# Side-chain replacements in a minibinder against a thioesterase domain-containing protein

The target is a thioesterase domain-containing protein from Alphaproteobacteria.

Target sequence: MRALPPYADLLGLSIAELRDGMPLLTMPFGEAVLGRPGFVHGGAIAGLLEMAAFAALHASLADEADVTVKPVNVSVDYLRGGREKITYALGHVSRLGRRIANVDVSAWQDDPGAPIATARMTMLLRRG

Starting binder sequence: SPEHLSYGEKLELAKKFEPIFKKHLEEGSKENISDVLVDFLEEQGVNEDDLLILARAFAQAQEKVEVKGLDELPEHMNAFRAFIPPNQ

Modelled complex:
């Protein structure tokens, strides 16, 4: 499993387990991710979603050498505020093409069926 | 030159891509149209920075079609519009 990039350290991100082969990311609550009082910063949630998308894609590419990934587009839907507790994120690669991959991501705190935010990422794959 | 594409250059790319896109739709191609677009842009000599910008525009156009449904706009017209700036 590929290590998360240094940006993930700023958010305190960890890979807790694999869920159906996809990395489940955790983001602890603390000063580094605090938004308005009592809430996780929306920028931290967006960063968590992006890292979960990259982790899911890299997990899906584990058998391929020399593939680099570049973001093309990201769309984030903020559904409800994150509270003062751990936040989870899990990506799902909905399409893995020759040049373009699509990854759907969900972030939640208590119930994965009630996410606090979701994202759709489009990524360029460079093979070789 | 690493300079970004002009509006006219983007329009010419859209005109060249349009028949490829229409053929893809008519034939029910197995290839993902996003992969076809990237191949086309590379064949045209588009640098990576402009390629990412154009690919983003196409992805955003595809997202709008998926959300609002095909009845709002023909699918191939949405892809074509991704290379043309919005009407003023």

All complexes described here are computed models, and every binding outcome is a prediction drawn from them, not a measurement.

## The contacts with target I100, R95 and L124

The first variant carries S34L in binder helix 2, and predicted affinity stays about the same. Leucine rests against target I100 just as serine does, so the larger side chain finds no new partner. Contacts shift elsewhere: binder E31 loses its salt bridge to target R98, for example, while binder E42 gains one. The starting design remains the incumbent, the best design so far and the parent of the next variant.

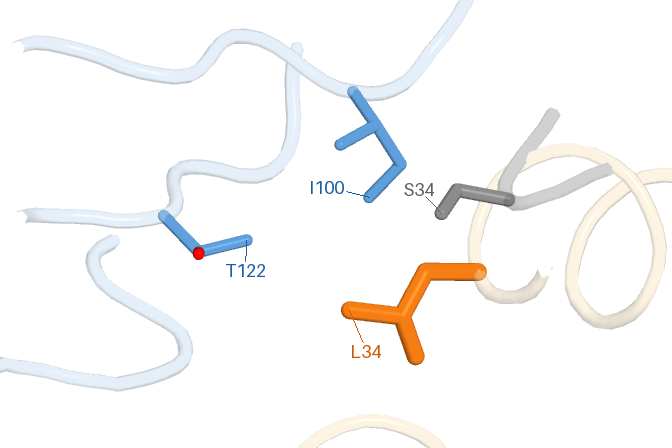
S34L beside target I100 and T122, with the old side chain in gray, the new one in orange and target residues in blue. Dashes in these pictures mark polar contacts in a single prediction; the text counts only contacts that most of the models share.

With S1N+N32D+A55L, the modelled interaction gets stronger. In a binder loop, D32 keeps the asparagine's contact with target R95 and adds a salt bridge to it. On helix 3, A55 only grazes target V72, whereas the longer leucine packs against target L124. Binder residue 1 has no lasting contact in either form. Charge pairing and fuller hydrophobic packing are both plausible causes, though neither is isolated. This variant becomes the incumbent.

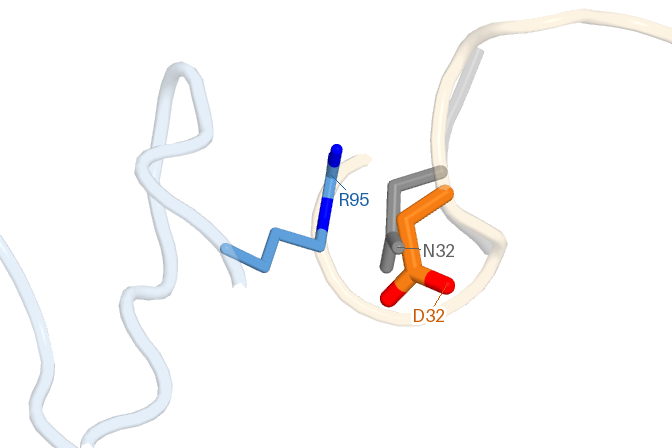
N32D next to target R95.

## Positions outside the contact surface

S6T, in the binder's N-terminal loop, has an essentially neutral predicted effect. Threonine keeps the hydroxyl and adds a methyl group, but neither residue engages the target steadily. The replacement is not carried forward.

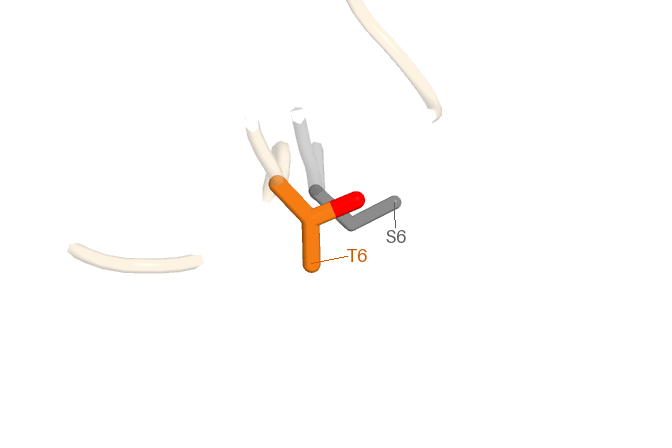
S6T, with no target residue near enough to be drawn.

Q44E, on binder helix 2, is expected to leave affinity much as it is. Neither glutamine nor glutamate holds a contact with the target, which suggests that an added negative charge offers little without a basic partner in reach. The incumbent keeps Q44.

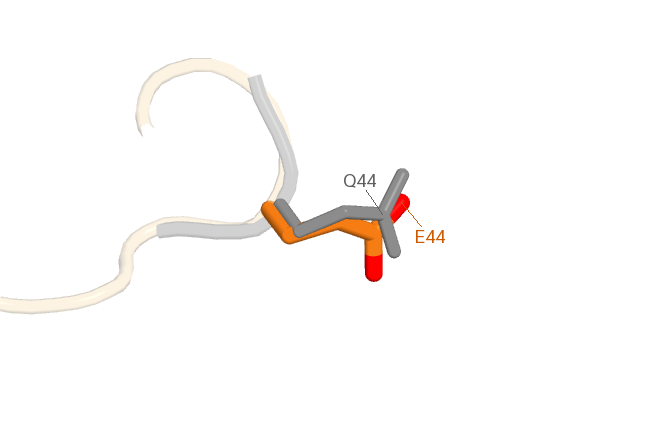
Q44E, with no target residue within drawing distance.

## Helices 2 and 3 against the target's strands and basic loop

The next variant places L51H in binder helix 3, and predicted affinity falls sharply. Leucine makes only glancing contact with target L124, yet with histidine the model finds no reliable binding arrangement. So light a contact hardly explains the loss. A polar ring may be poorly tolerated beside this hydrophobic surface, or leucine may help to position the binder's helices. L51 is retained.

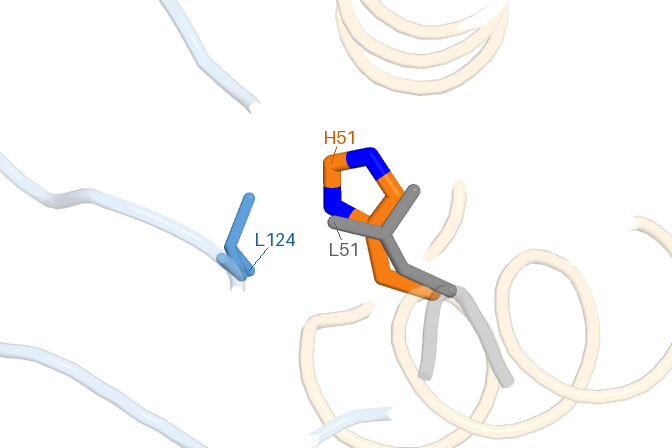
L51H near target L124.

D39Y+E42P+R56E makes the binder far less likely to bind, by the model. In the incumbent, D39 on helix 2 forms salt bridges with target loop residues R98 and R99, and E42 also pairs with R99. Binder R56, on helix 3, lies against target V72 and N73. The variant cannot be placed with confidence. Loss of the acids, a proline within a helix and charge reversal at position 56 could each contribute, and none is kept.

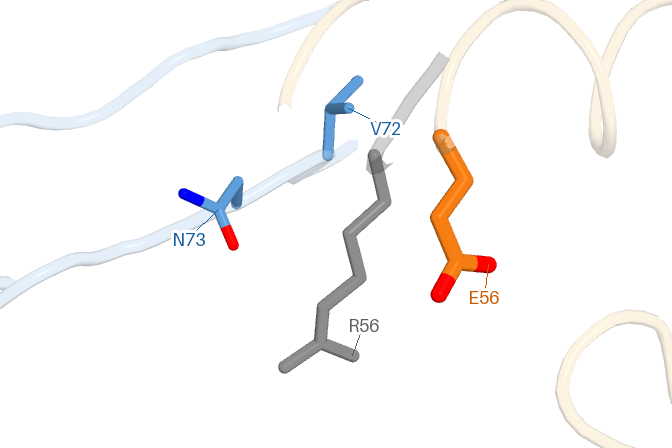
R56E with target V72 and N73, the variant superimposed on the earlier design's pose.

For R56M+A59T+Q60N, all on binder helix 3, the predicted effect is strongly negative. The original residues track along the target's strands: R56 meets target V72 and N73, A59 sits against target T122, and Q60 hydrogen bonds to target N73. No dependable complex emerges for the variant. Branched threonine may crowd a space suited to alanine, asparagine may be too short for the hydrogen bond, and methionine lacks arginine's charged tip. The incumbent stands.

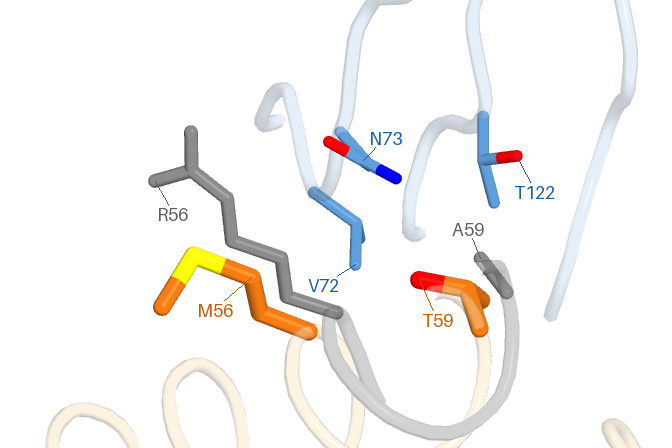
R56M and A59T facing target V72, N73 and T122.

V38E+L52S+L55F is expected to reduce affinity greatly. Binder V38, on helix 2, nestles among target R99, I100 and L124, while L52 and L55 on helix 3 also touch L124. The variant's position on the target is uncertain, so its contacts cannot be assigned. Burying a carboxylate at position 38 is probably costly, although the small polar serine and the bulky phenylalanine may also upset this largely nonpolar cluster. The variant is discarded.

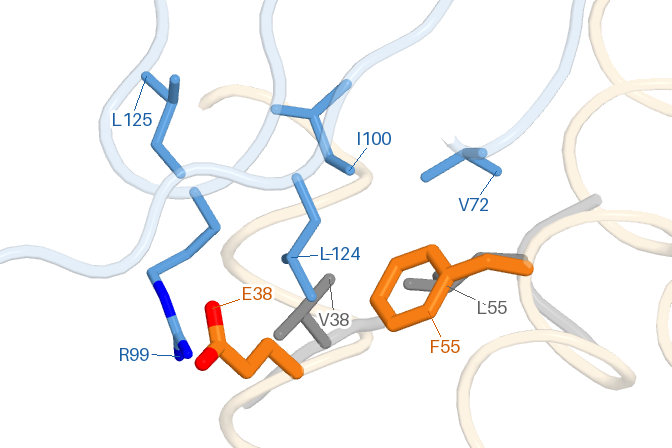
V38E and L55F among target V72, R99, I100, L124 and L125.

When E31P+E48D+Q60Y is introduced, the modelled interaction gets much weaker. Proline at binder loop position 31 gives up the salt bridge to target R98. On helix 3, E48 pairs with target K70 and R126, but the shorter aspartate reaches only R126. Tyrosine at position 60 loses the hydrogen bond to target N73 and finds no steady substitute. Salt bridges from binder D32 to target R95 and from binder D39 to target R99 disappear as well. This broad loss of polar contacts probably accounts for the result, and the incumbent is unchanged.

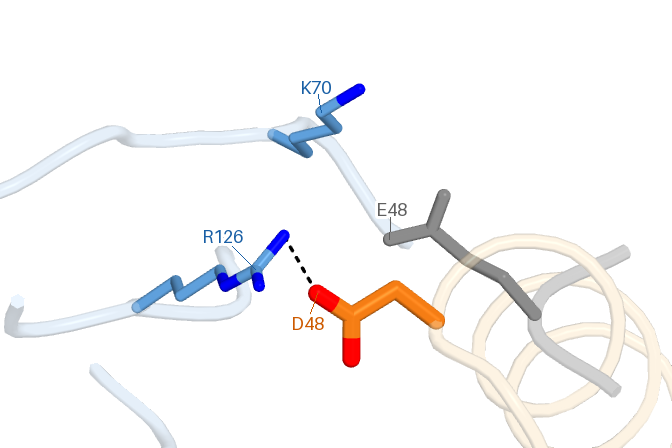
E48D with target K70 and R126.

## The binder's N-terminal loop

Predicted affinity rises with L5A. Neither leucine nor alanine at this loop position makes a persistent target contact, and the only change noted at the interface is that binder L52 no longer packs against target L124. The gain belongs to this single replacement, but the contacts do not explain it. L5A joins the incumbent.

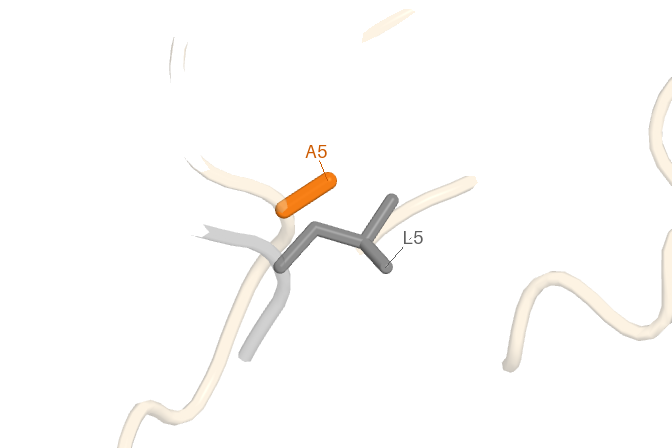
L5A, with no target residue close enough to appear.

S6T is now made beside A5, and its predicted effect is negative. Binder position 6 again lacks a steady target contact before or after. Because the same replacement is neutral beside L5, its effect may depend on the shape of the loop, though the contacts offer no evidence for this. S6 stays.

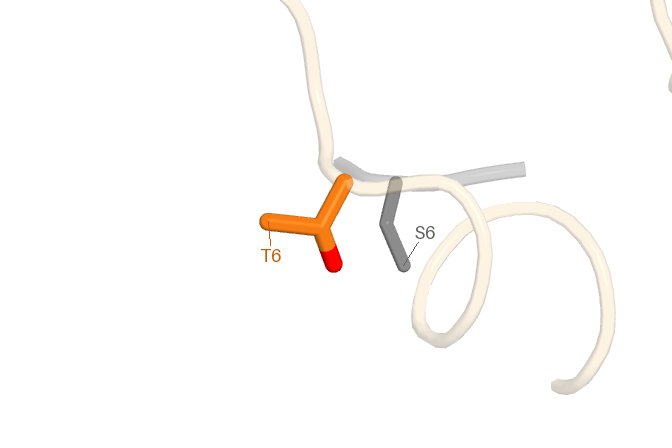
S6T, too far from the target for any of its residues to be shown.

## The surface around target L124 and V72

By the model, V38L+L51R+R56H leaves the binder much less likely to bind. In the incumbent, V38 fits against target R99, I100 and L124, and L51 brushes target L124 and R126. Binder R56 lies along target V72 and N73, with a hydrogen bond to the V72 backbone. The variant has no well-defined binding mode. Arginine at position 51 may be repelled by target R126, leucine may overfill the valine's space, and histidine may lack the reach needed at position 56. None is adopted.

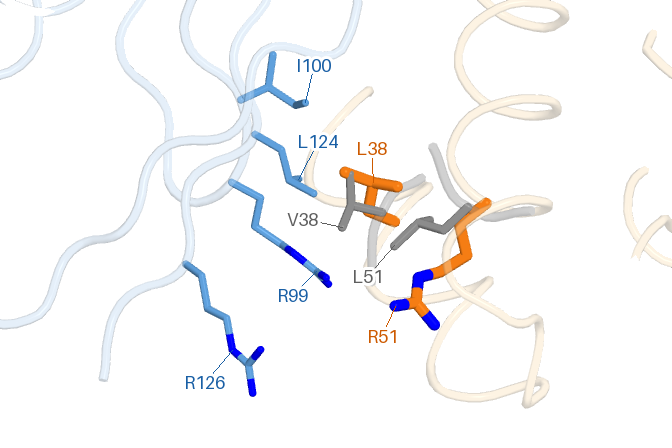
V38L and L51R near target R99, I100, L124 and R126.

## Helix 4 and the N-terminal loop

E3P+P74E+F83G is expected to enhance affinity. Binder position 3 lies in the N-terminal loop and positions 74 and 83 in helix 4, and none holds a target contact in either design. The contacts therefore give no explanation. An indirect effect is possible, since proline stiffens a loop and its removal can relieve a helix, but no one replacement can be credited. All three pass into the incumbent.

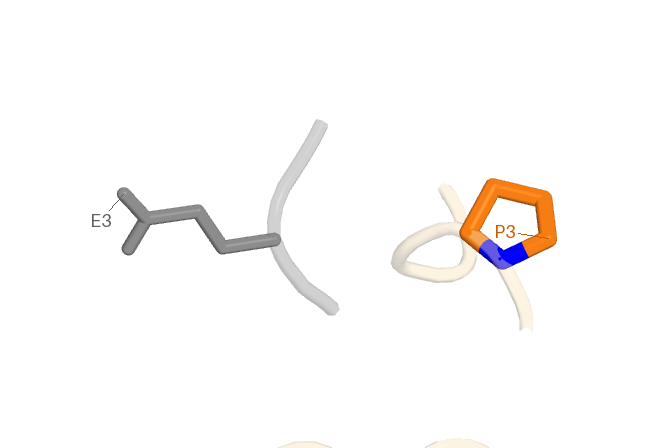
E3P, with the old binder superimposed on the new pose and no target residue near enough to be drawn.

With H76F, also in binder helix 4, the modelled interaction holds about level. One ring gives way to a more hydrophobic one at a position where neither is in steady contact with the target. The incumbent retains H76.

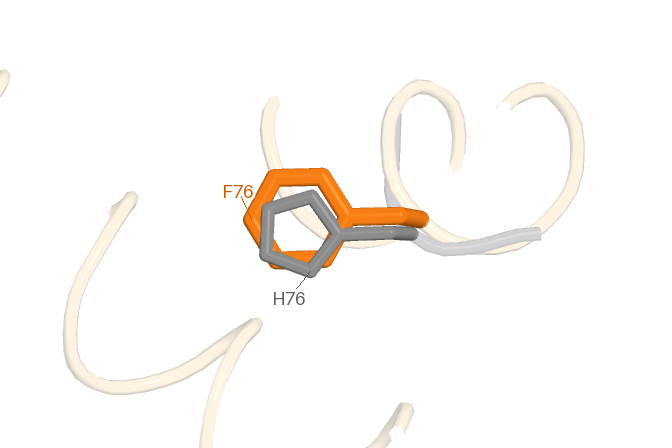
H76F, with no target residue in drawing range.

## The acidic side chains and the contacts around target N73

Predicted affinity drops steeply with E42W+E48W+R56L. In the incumbent, E42 on helix 2 pairs with target R99 and R126, E48 on helix 3 pairs with target K70 and R126, and R56 covers target V72 and N73. The model cannot settle on a placement for the variant. Tryptophan can stack against cationic side chains, but it cannot form salt bridges and may be too bulky here. The share due to R56L is unknown, and the variant is set aside.

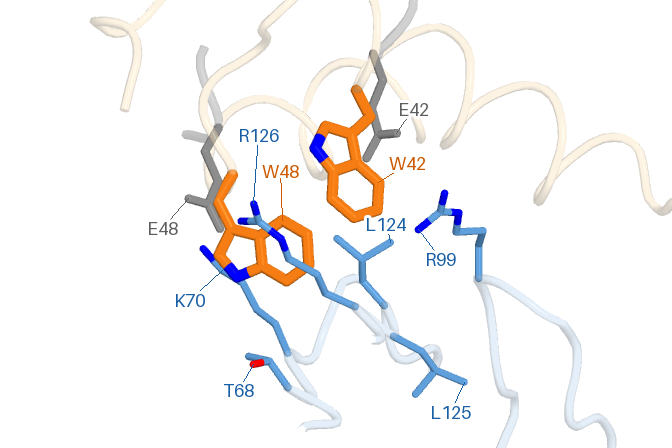
E48W and E42W amid target residues including K70, R99, L124 and R126.

D39L+R56F+A59G has a large negative predicted effect. It removes the helix 2 carboxylate that pairs with target R98 and R99, puts a rigid ring where binder R56 meets target V72 and N73, and deletes the methyl group resting on target T122. No trustworthy complex is obtained. Besides the loss of charge pairing, glycine may loosen helix 3. These replacements are not carried forward.

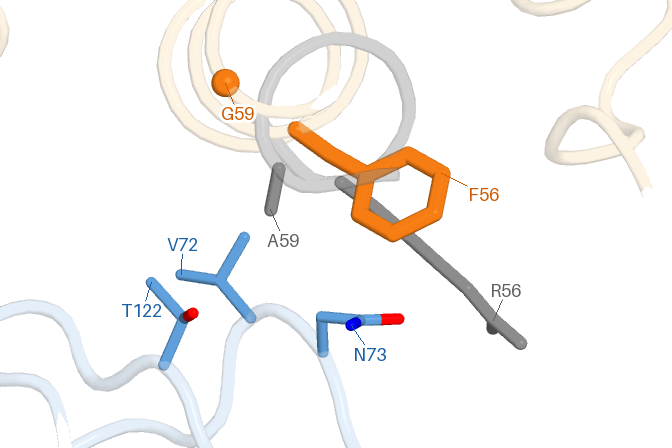
R56F and A59G opposite target V72, N73 and T122.

With D39W+R56Y+Q60Y, the modelled interaction becomes far weaker. Aromatic rings replace the binder's acid facing target R98 and R99, its arginine over target V72 and N73, and its hydrogen-bonding glutamine beside N73. The variant's binding geometry is unresolved. Large rings probably cannot reproduce the charge and flexibility of the original side chains, though their separate effects are unknown. The incumbent is kept.

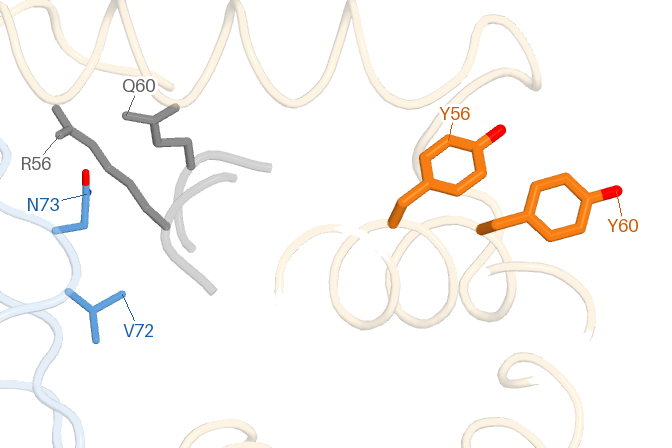
R56Y and Q60Y with target V72 and N73, the variant overlaid on the earlier design's pose.

## The whole interface

The best design overall carries S1N+E3P+L5A+N32D+A55L+P74E+F83G. It is predicted to bind much more strongly than the starting design, and its interface is modelled with confidence.

Final binder sequence: NPPHASYGEKLELAKKFEPIFKKHLEEGSKEDISDVLVDFLEEQGVNEDDLLILLRAFAQAQEKVEVKGLDELEEHMNAFRAGIPPNQ

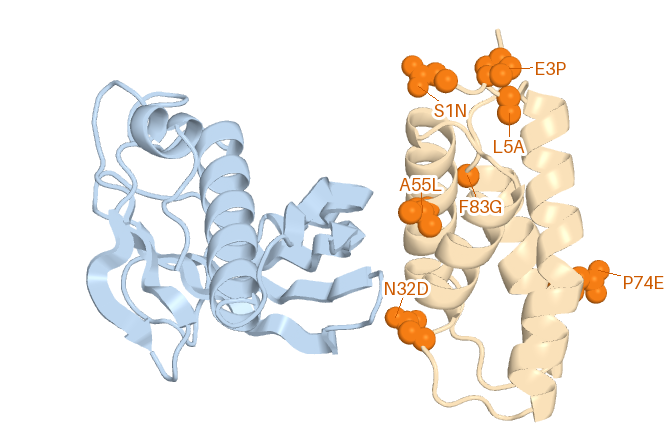
The final complex, with the target in pale blue, the binder in pale orange and side chains that differ from the start as orange spheres.

The predictions favor a binder that meets this basic target surface with well-placed acids. Binder E31 pairs with target R98, D32 with R95, D39 with R98 and R99, E42 with R99 and R126, E48 with K70 and R126, and E63 with R120. Length appears to matter at position 48, where aspartate misses target K70. Polar side chains also supply hydrogen bonds: binder D35 to the backbone of target R98, R99 and I100, binder Q60 to target N73, and binder E63 to target S75.

Among these charges, the models favor compact aliphatic packing, with binder V38 against target I100 and L124, L55 against target V72 and L124, and A59 against target T122. Leucine is strongly preferred to histidine at binder position 51, whereas position 34 accepts serine or leucine. Arginine is the safest choice at binder position 56, since every variant lacking it has much lower predicted affinity, although it is never replaced alone. Changes away from the target can also shift predicted binding, for reasons the contacts do not reveal.

Mostly on the evidence of combined replacements, the predictions argue against trading interface acids for hydrophobic or aromatic residues, placing polar or charged groups around target L124, and introducing proline or glycine into the contacting helices.